Reshaping a nanobody against a DNA packaging protein

The starting design was a 113-residue nanobody, modelled against a largely helical patch of a DNA packaging protein.

Target sequence, possibly a single domain: MKQHMRIDNDVDNDLITSYQESAINYVVNAVGGCSDDDFYKENKEFNLAVRMLTDQYYRERTASTMNKATEVAYGVQSIILQLKPAYRNWRQEKNANISDRES

Starting nanobody: QVQLQESGGGLVQPGGSLRLSCAASGTGKLSLRVGWYRQAPGKERELVASIIGGDLTYYAESVEGRFTISRDNVKNTLYLQMNSLKPEDTAMYYCRDYKHGSWGQGTQVTVSS

Residues are numbered sequentially along each chain, not by an antibody scheme. The nanobody's CDR1 lay against the target's Thr17, Gln20, Tyr40, Lys41 and Phe46, while CDR2 reached from Ile16 and Ile24 across to Asn47, Val50 and Arg51. In CDR3, Lys99 formed a salt bridge with the target's Asp36.

All structures and binding effects here were computed, and only experiments could confirm them. Each trial mutated the baseline, meaning the best nanobody up to that point.

Trial 1. Glutamine went in place of Asp55, a CDR2 residue hydrogen-bonded to the target's Asn47. The mutation was disfavored by the calculation, and no reliable pose emerged. Glutamine can also form hydrogen bonds, so its extra length or missing charge may have been the difficulty.

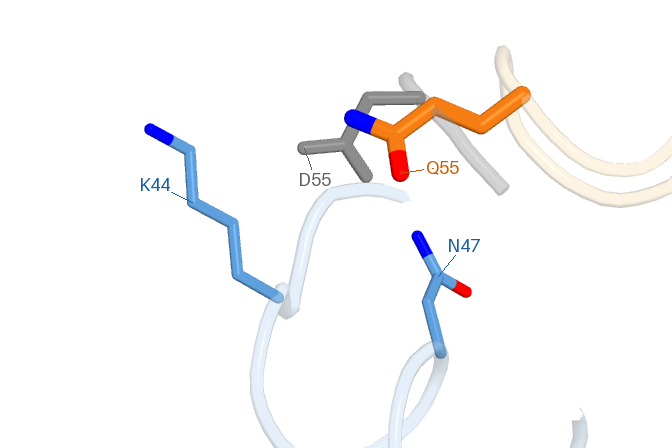
Glutamine in place of Asp55 near the target's Lys44 and Asn47, with the old side chain gray, the new one orange and target residues blue. Each close-up shows one of several predicted models, with close polar atoms joined by dashes; the text counts only contacts that most of the models share.

Trial 2. CDR2 received arginine in place of Leu56, which packed against the target's Asn47, Val50 and Arg51, and valine in place of Thr57, which had no lasting contact. The pair came out behind in the prediction, with an uncertain placement. A positive charge beside the target's Arg51 could be unwelcome, but neither mutation was tested alone.

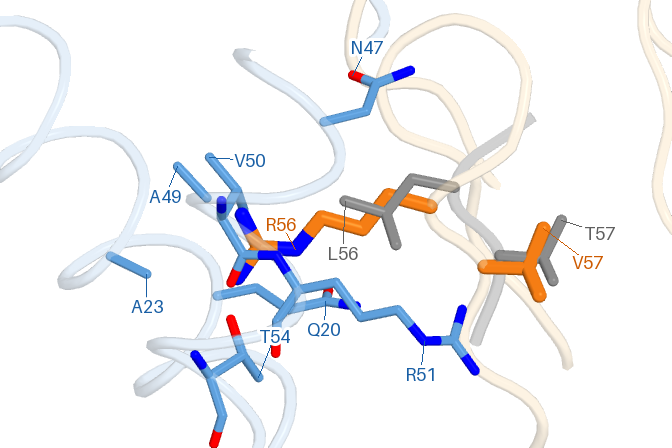
Arginine in place of Leu56 and valine in place of Thr57, overlaid on the baseline pose near the target's Asn47, Val50 and Arg51.

Trial 3. Isoleucine in place of Leu30 was combined with asparagine in place of Asp55. The backbone of Leu30, in CDR1, had hydrogen-bonded to the target's Lys41, and Asp55 to its Asn47. Together they were predicted to impair binding. Both mutations preserved size, yet the complex could not be modelled reliably, and their effects could not be separated.

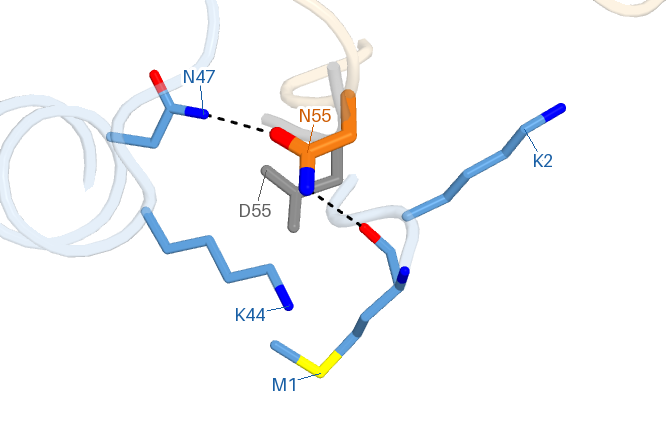
Asparagine in place of Asp55, with the target's Lys44 and Asn47.

Trial 4. Lysine was tried in place of Ile52, which rested on the target's Gln20 and Ile24 from CDR2. The calculation disfavored it and settled on no clear pose. Isoleucine probably supplied a compact, nonpolar surface that a flexible, charged side chain could not replace.

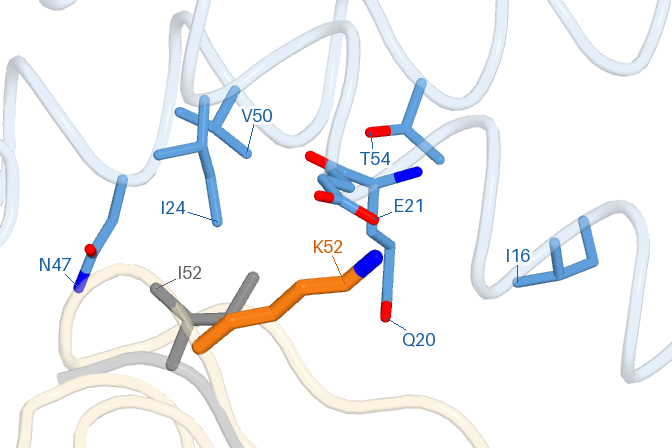
Lysine in place of Ile52, overlaid on the baseline pose near the target's Gln20 and Ile24.

Trial 5. This variant had asparagine in place of Arg33 and glutamine in place of Leu56. Arg33, in CDR1, had hydrogen-bonded to the target's Gln20 and Thr17 backbone, while Leu56 lay against its Asn47, Val50 and Arg51. The prediction put the variant behind, without a dependable pose. Asparagine may have been too short to reach, or glutamine too polar beside the target's Val50.

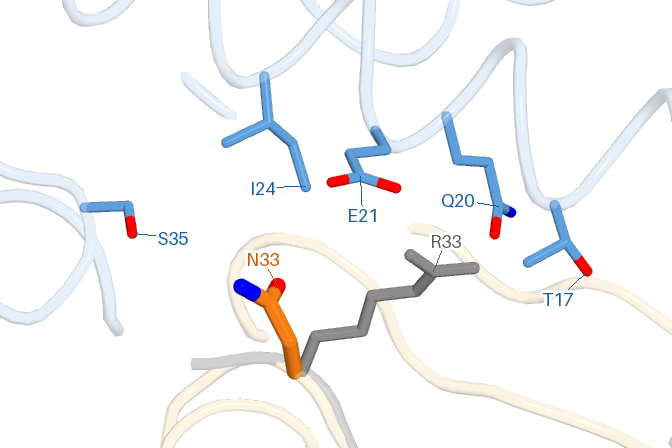
Asparagine in place of Arg33, overlaid on the baseline pose near the target's Thr17 and Gln20.

Trial 6. Glutamine was introduced in place of Ser50, a CDR2 residue that only grazed the target's Gln20. Predicted binding was essentially unchanged, and serine stayed. The longer side chain did hydrogen-bond to Gln20, but such a bond may merely replace one with water.

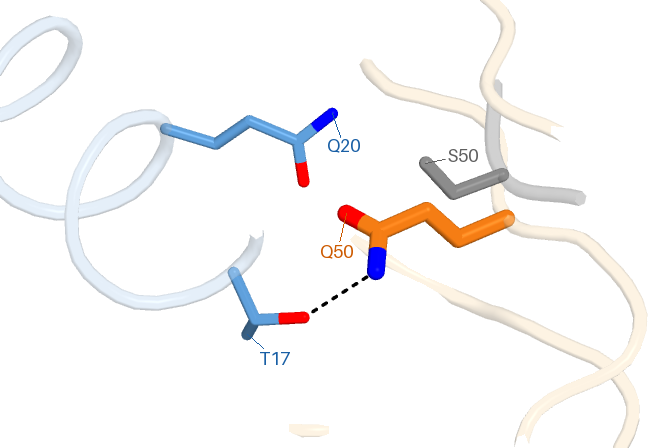
Glutamine in place of Ser50, with the target's Thr17 and Gln20.

Trial 7. Leucine in place of Asp55 altered the nanobody's hydrogen-bond partner for the target's Asn47. This was predicted to impair binding, and the docking became uncertain. With both amides and now a hydrocarbon in variants that fell behind, the common thread appeared to be loss of the negative charge.

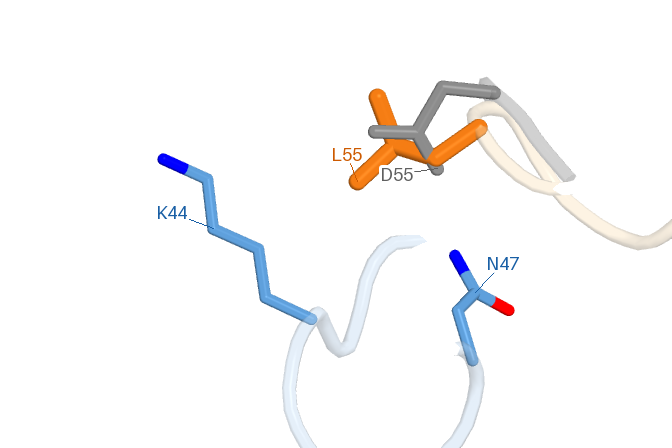
Leucine in place of Asp55, with the target's Lys44 and Asn47.

Trial 8. Valine went in place of Leu30, whose backbone bonded to the target's Lys41. It came out behind in the prediction and yielded no trustworthy pose. Valine offers the same backbone groups, so the contacts did not explain the result.

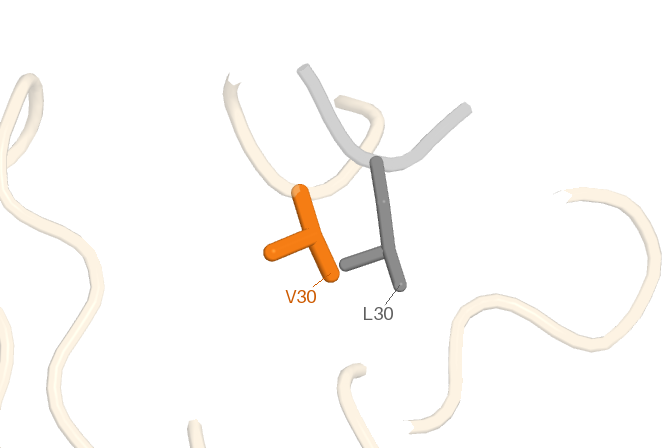
Valine in place of Leu30, with no target residue close enough to draw.

Trial 9. The same backbone link to the target's Lys41 was at stake with asparagine in place of Leu30. The calculation disfavored this mutation, leaving the nanobody's position unresolved. Since polar and nonpolar replacements both fared poorly, leucine may have helped shape CDR1 itself.

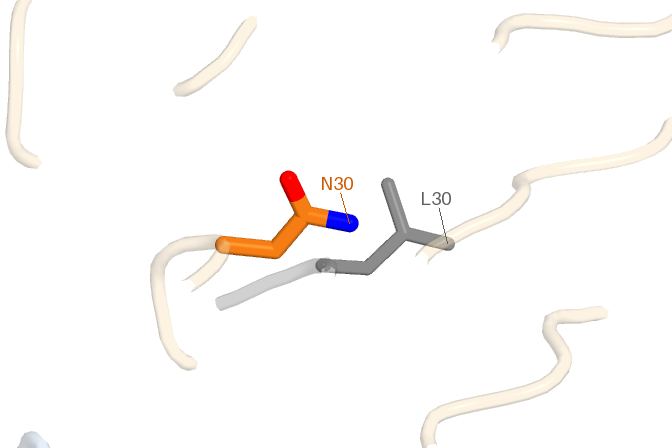
Asparagine in place of Leu30, with no target residue within drawing range.

Trial 10. Serine was put in place of Ile52, the CDR2 contact for the target's Gln20 and Ile24. Binding was predicted to suffer, and no convincing pose was found. Serine is much smaller than lysine, but both give up isoleucine's branched hydrocarbon, which probably suited this surface.

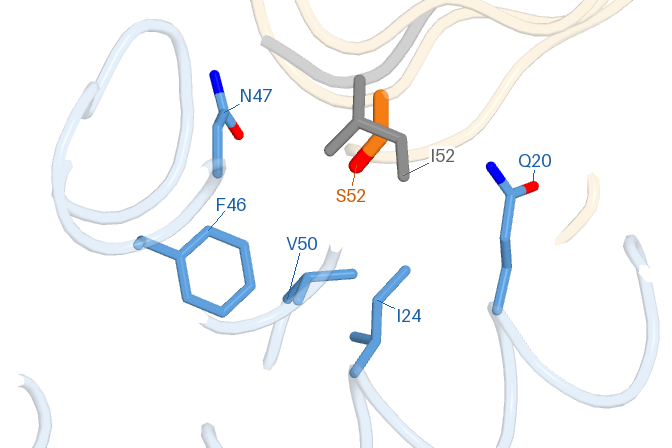
Serine in place of Ile52, with the target's Gln20, Ile24 and neighbors.

Trial 11. Glutamine was tried in place of Arg33, which hydrogen-bonded to the target's Gln20 and Thr17 backbone. The mutation was favored by the calculation and entered the baseline. Gln33 kept those bonds and also packed on the target's Ile24. Elsewhere, the nanobody's Leu47 met the target's Thr17, though its Arg71 came near the like-charged Lys41. The site apparently needed hydrogen bonding and a close fit more than a positive charge.

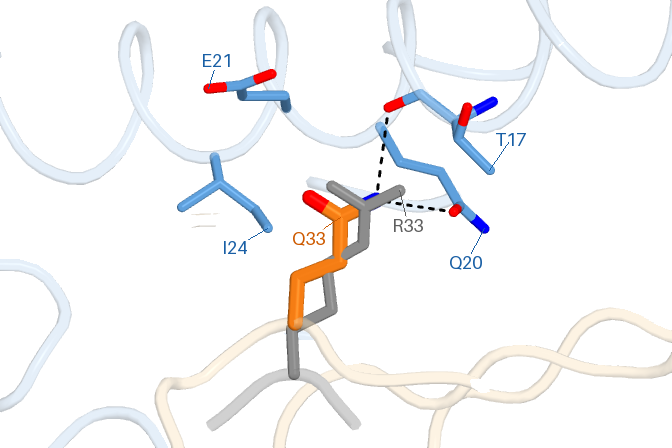
Glutamine in place of Arg33, with the target's Thr17, Gln20, Glu21 and Ile24.

Trial 12. Tyrosine went in place of Leu32, a CDR1 residue nestled among the target's Ile24, Tyr40, Lys41 and Phe46. It came out far behind in the prediction, with no credible pose. A rigid ring and its hydroxyl were probably too much for a mostly nonpolar pocket that leucine already filled.

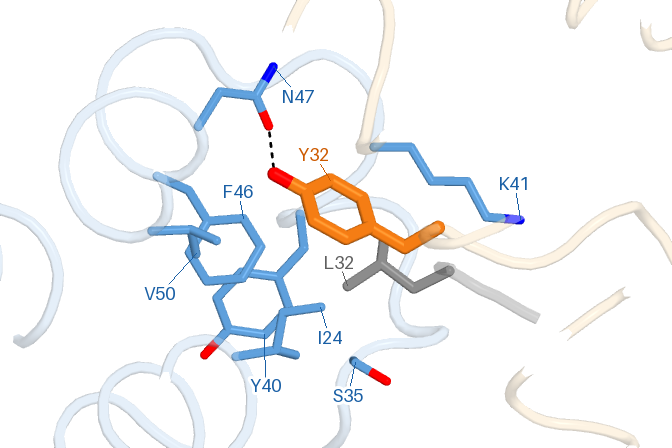
Tyrosine in place of Leu32, among the target's Ile24, Tyr40, Lys41 and Phe46.

Trial 13. In CDR3, valine was put in place of Tyr98, which leaned on the target's Thr17. This was predicted to improve binding and was carried forward. Val98 packed on the target's Thr17 and Glu21, and Gln33 also reached Glu21. The nanobody's Tyr37 gained a hydrogen bond to Thr17 as its Leu47 lost contact there. The smaller side chain may have let the target helix settle closer.

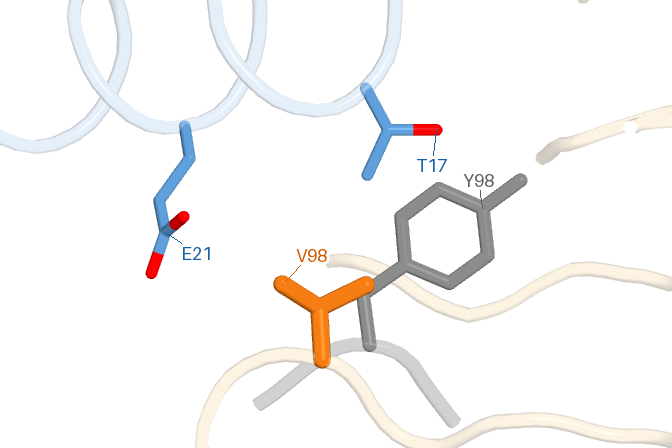
Valine in place of Tyr98, with the target's Thr17 and Glu21.

Trial 14. Methionine was introduced in place of Leu56, which packed against the target's Asn47, Val50 and Arg51. The prediction was about level, so leucine remained. Methionine touched the same residues, suggesting that either medium-sized nonpolar side chain could serve.

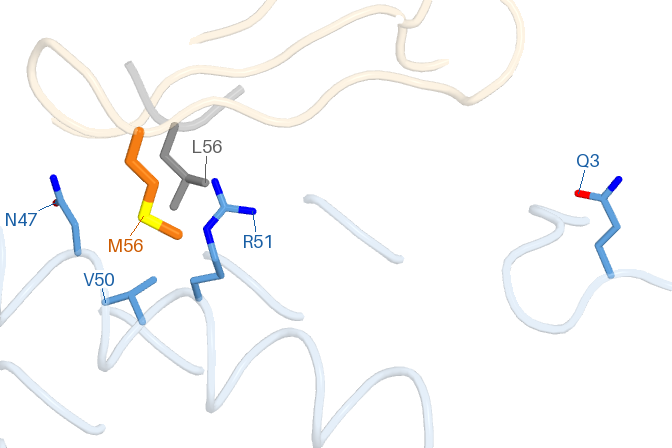
Methionine in place of Leu56, with the target's Asn47, Val50 and Arg51.

Trial 15. Glutamate went in place of Leu32, within the pocket formed by the target's Ile24, Tyr40, Lys41 and Phe46. The calculation strongly disfavored it and could not place the nanobody reliably. Despite the target's nearby Lys41, burying a charge was probably costly. Together with tyrosine, this pointed to a need for both the right size and nonpolar character.

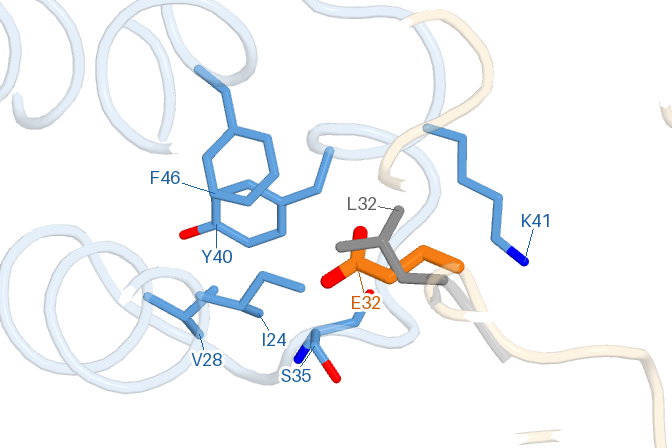
Glutamate in place of Leu32, overlaid on the baseline pose near the target's Ile24, Tyr40, Lys41 and Phe46.

Trial 16. Valine in place of Gly54 came with asparagine in place of Gly101. Gly54, in CDR2, shared a backbone hydrogen bond with the target's Lys41, whereas Gly101, in CDR3, had no persistent contact. The pair came out ahead in the prediction, and both joined the baseline. Val54 kept the bond and added packing on the target's Glu42, while Asn101 made no steady contact. The nanobody's Lys99 stopped packing on the target's Asp36 but retained the salt bridge. Valine's added surface may have helped, though neither mutation was isolated.

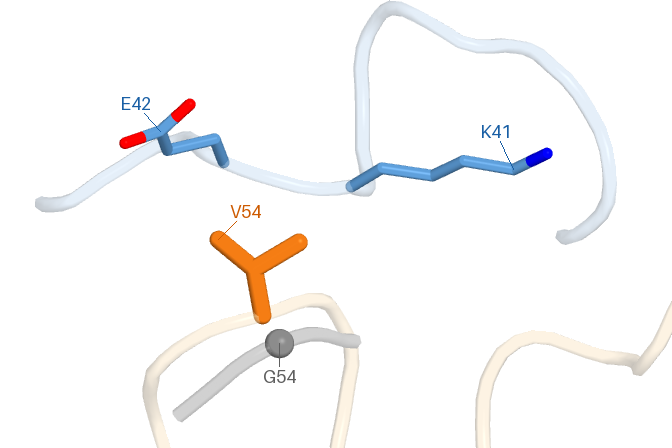
Valine in place of Gly54, with the target's Lys41 and Glu42.

Trial 17. CDR2 received tryptophan in place of Ile52 and arginine in place of Asp55. Ile52 had packed on the target's Gln20 and Ile24. Asp55 bonded to the target's Asn47 and by now formed a salt bridge with its Lys44, despite sitting near its like-charged Glu42. The combination was predicted to impair binding severely, and no firm pose emerged. Crowding by tryptophan, arginine's repulsion from Lys44, or both could have been responsible.

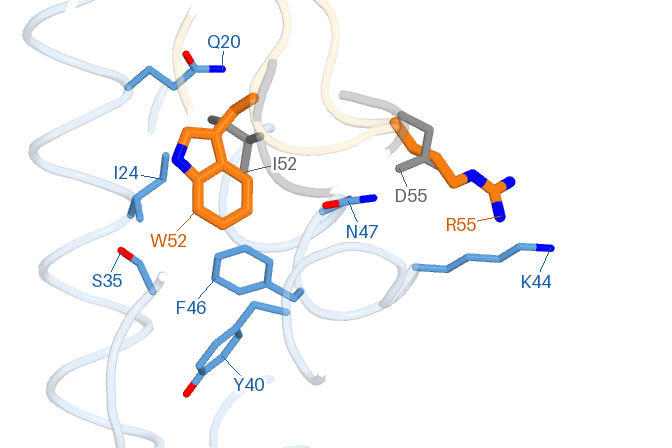
Tryptophan in place of Ile52 and arginine in place of Asp55, with the target's Gln20, Ile24, Lys44 and Asn47.

The best design came from trial 16 and carried Gln33, Val54, Val98 and Asn101. It came out far ahead of the start in the prediction, although its interface was modelled with only moderate confidence.

Final nanobody: QVQLQESGGGLVQPGGSLRLSCAASGTGKLSLQVGWYRQAPGKERELVASIIGVDLTYYAESVEGRFTISRDNVKNTLYLQMNSLKPEDTAMYYCRDVKHNSWGQGTQVTVSS

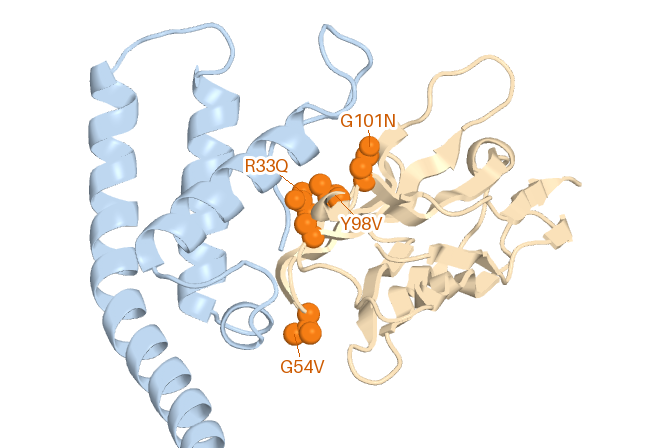
The final complex, with the target pale blue, the nanobody pale orange and side chains that differ from the start as orange spheres.

For this target, the predictions favor a binder with medium-sized nonpolar anchors: Leu32 in the pocket of the target's Ile24, Tyr40, Lys41 and Phe46, Ile52 against its Gln20 and Ile24, and leucine or methionine at binder position 56 beside its Val50. Around these they favor the binder's Gln33 bonding to the target's Thr17 and Gln20, a compact Val98 against its Thr17 and Glu21, and a negative Asp55 facing its Lys44 and Asn47. The binder's Tyr37 and Lys99 add polar links to the target's Thr17 and Asp36, respectively, and Val54 is supported only together with Asn101.

On the binder, the predictions argue against tyrosine or glutamate at position 32, polar or charged residues at 52, removing the charge at 55, and replacing Leu30, even though its role remained unclear.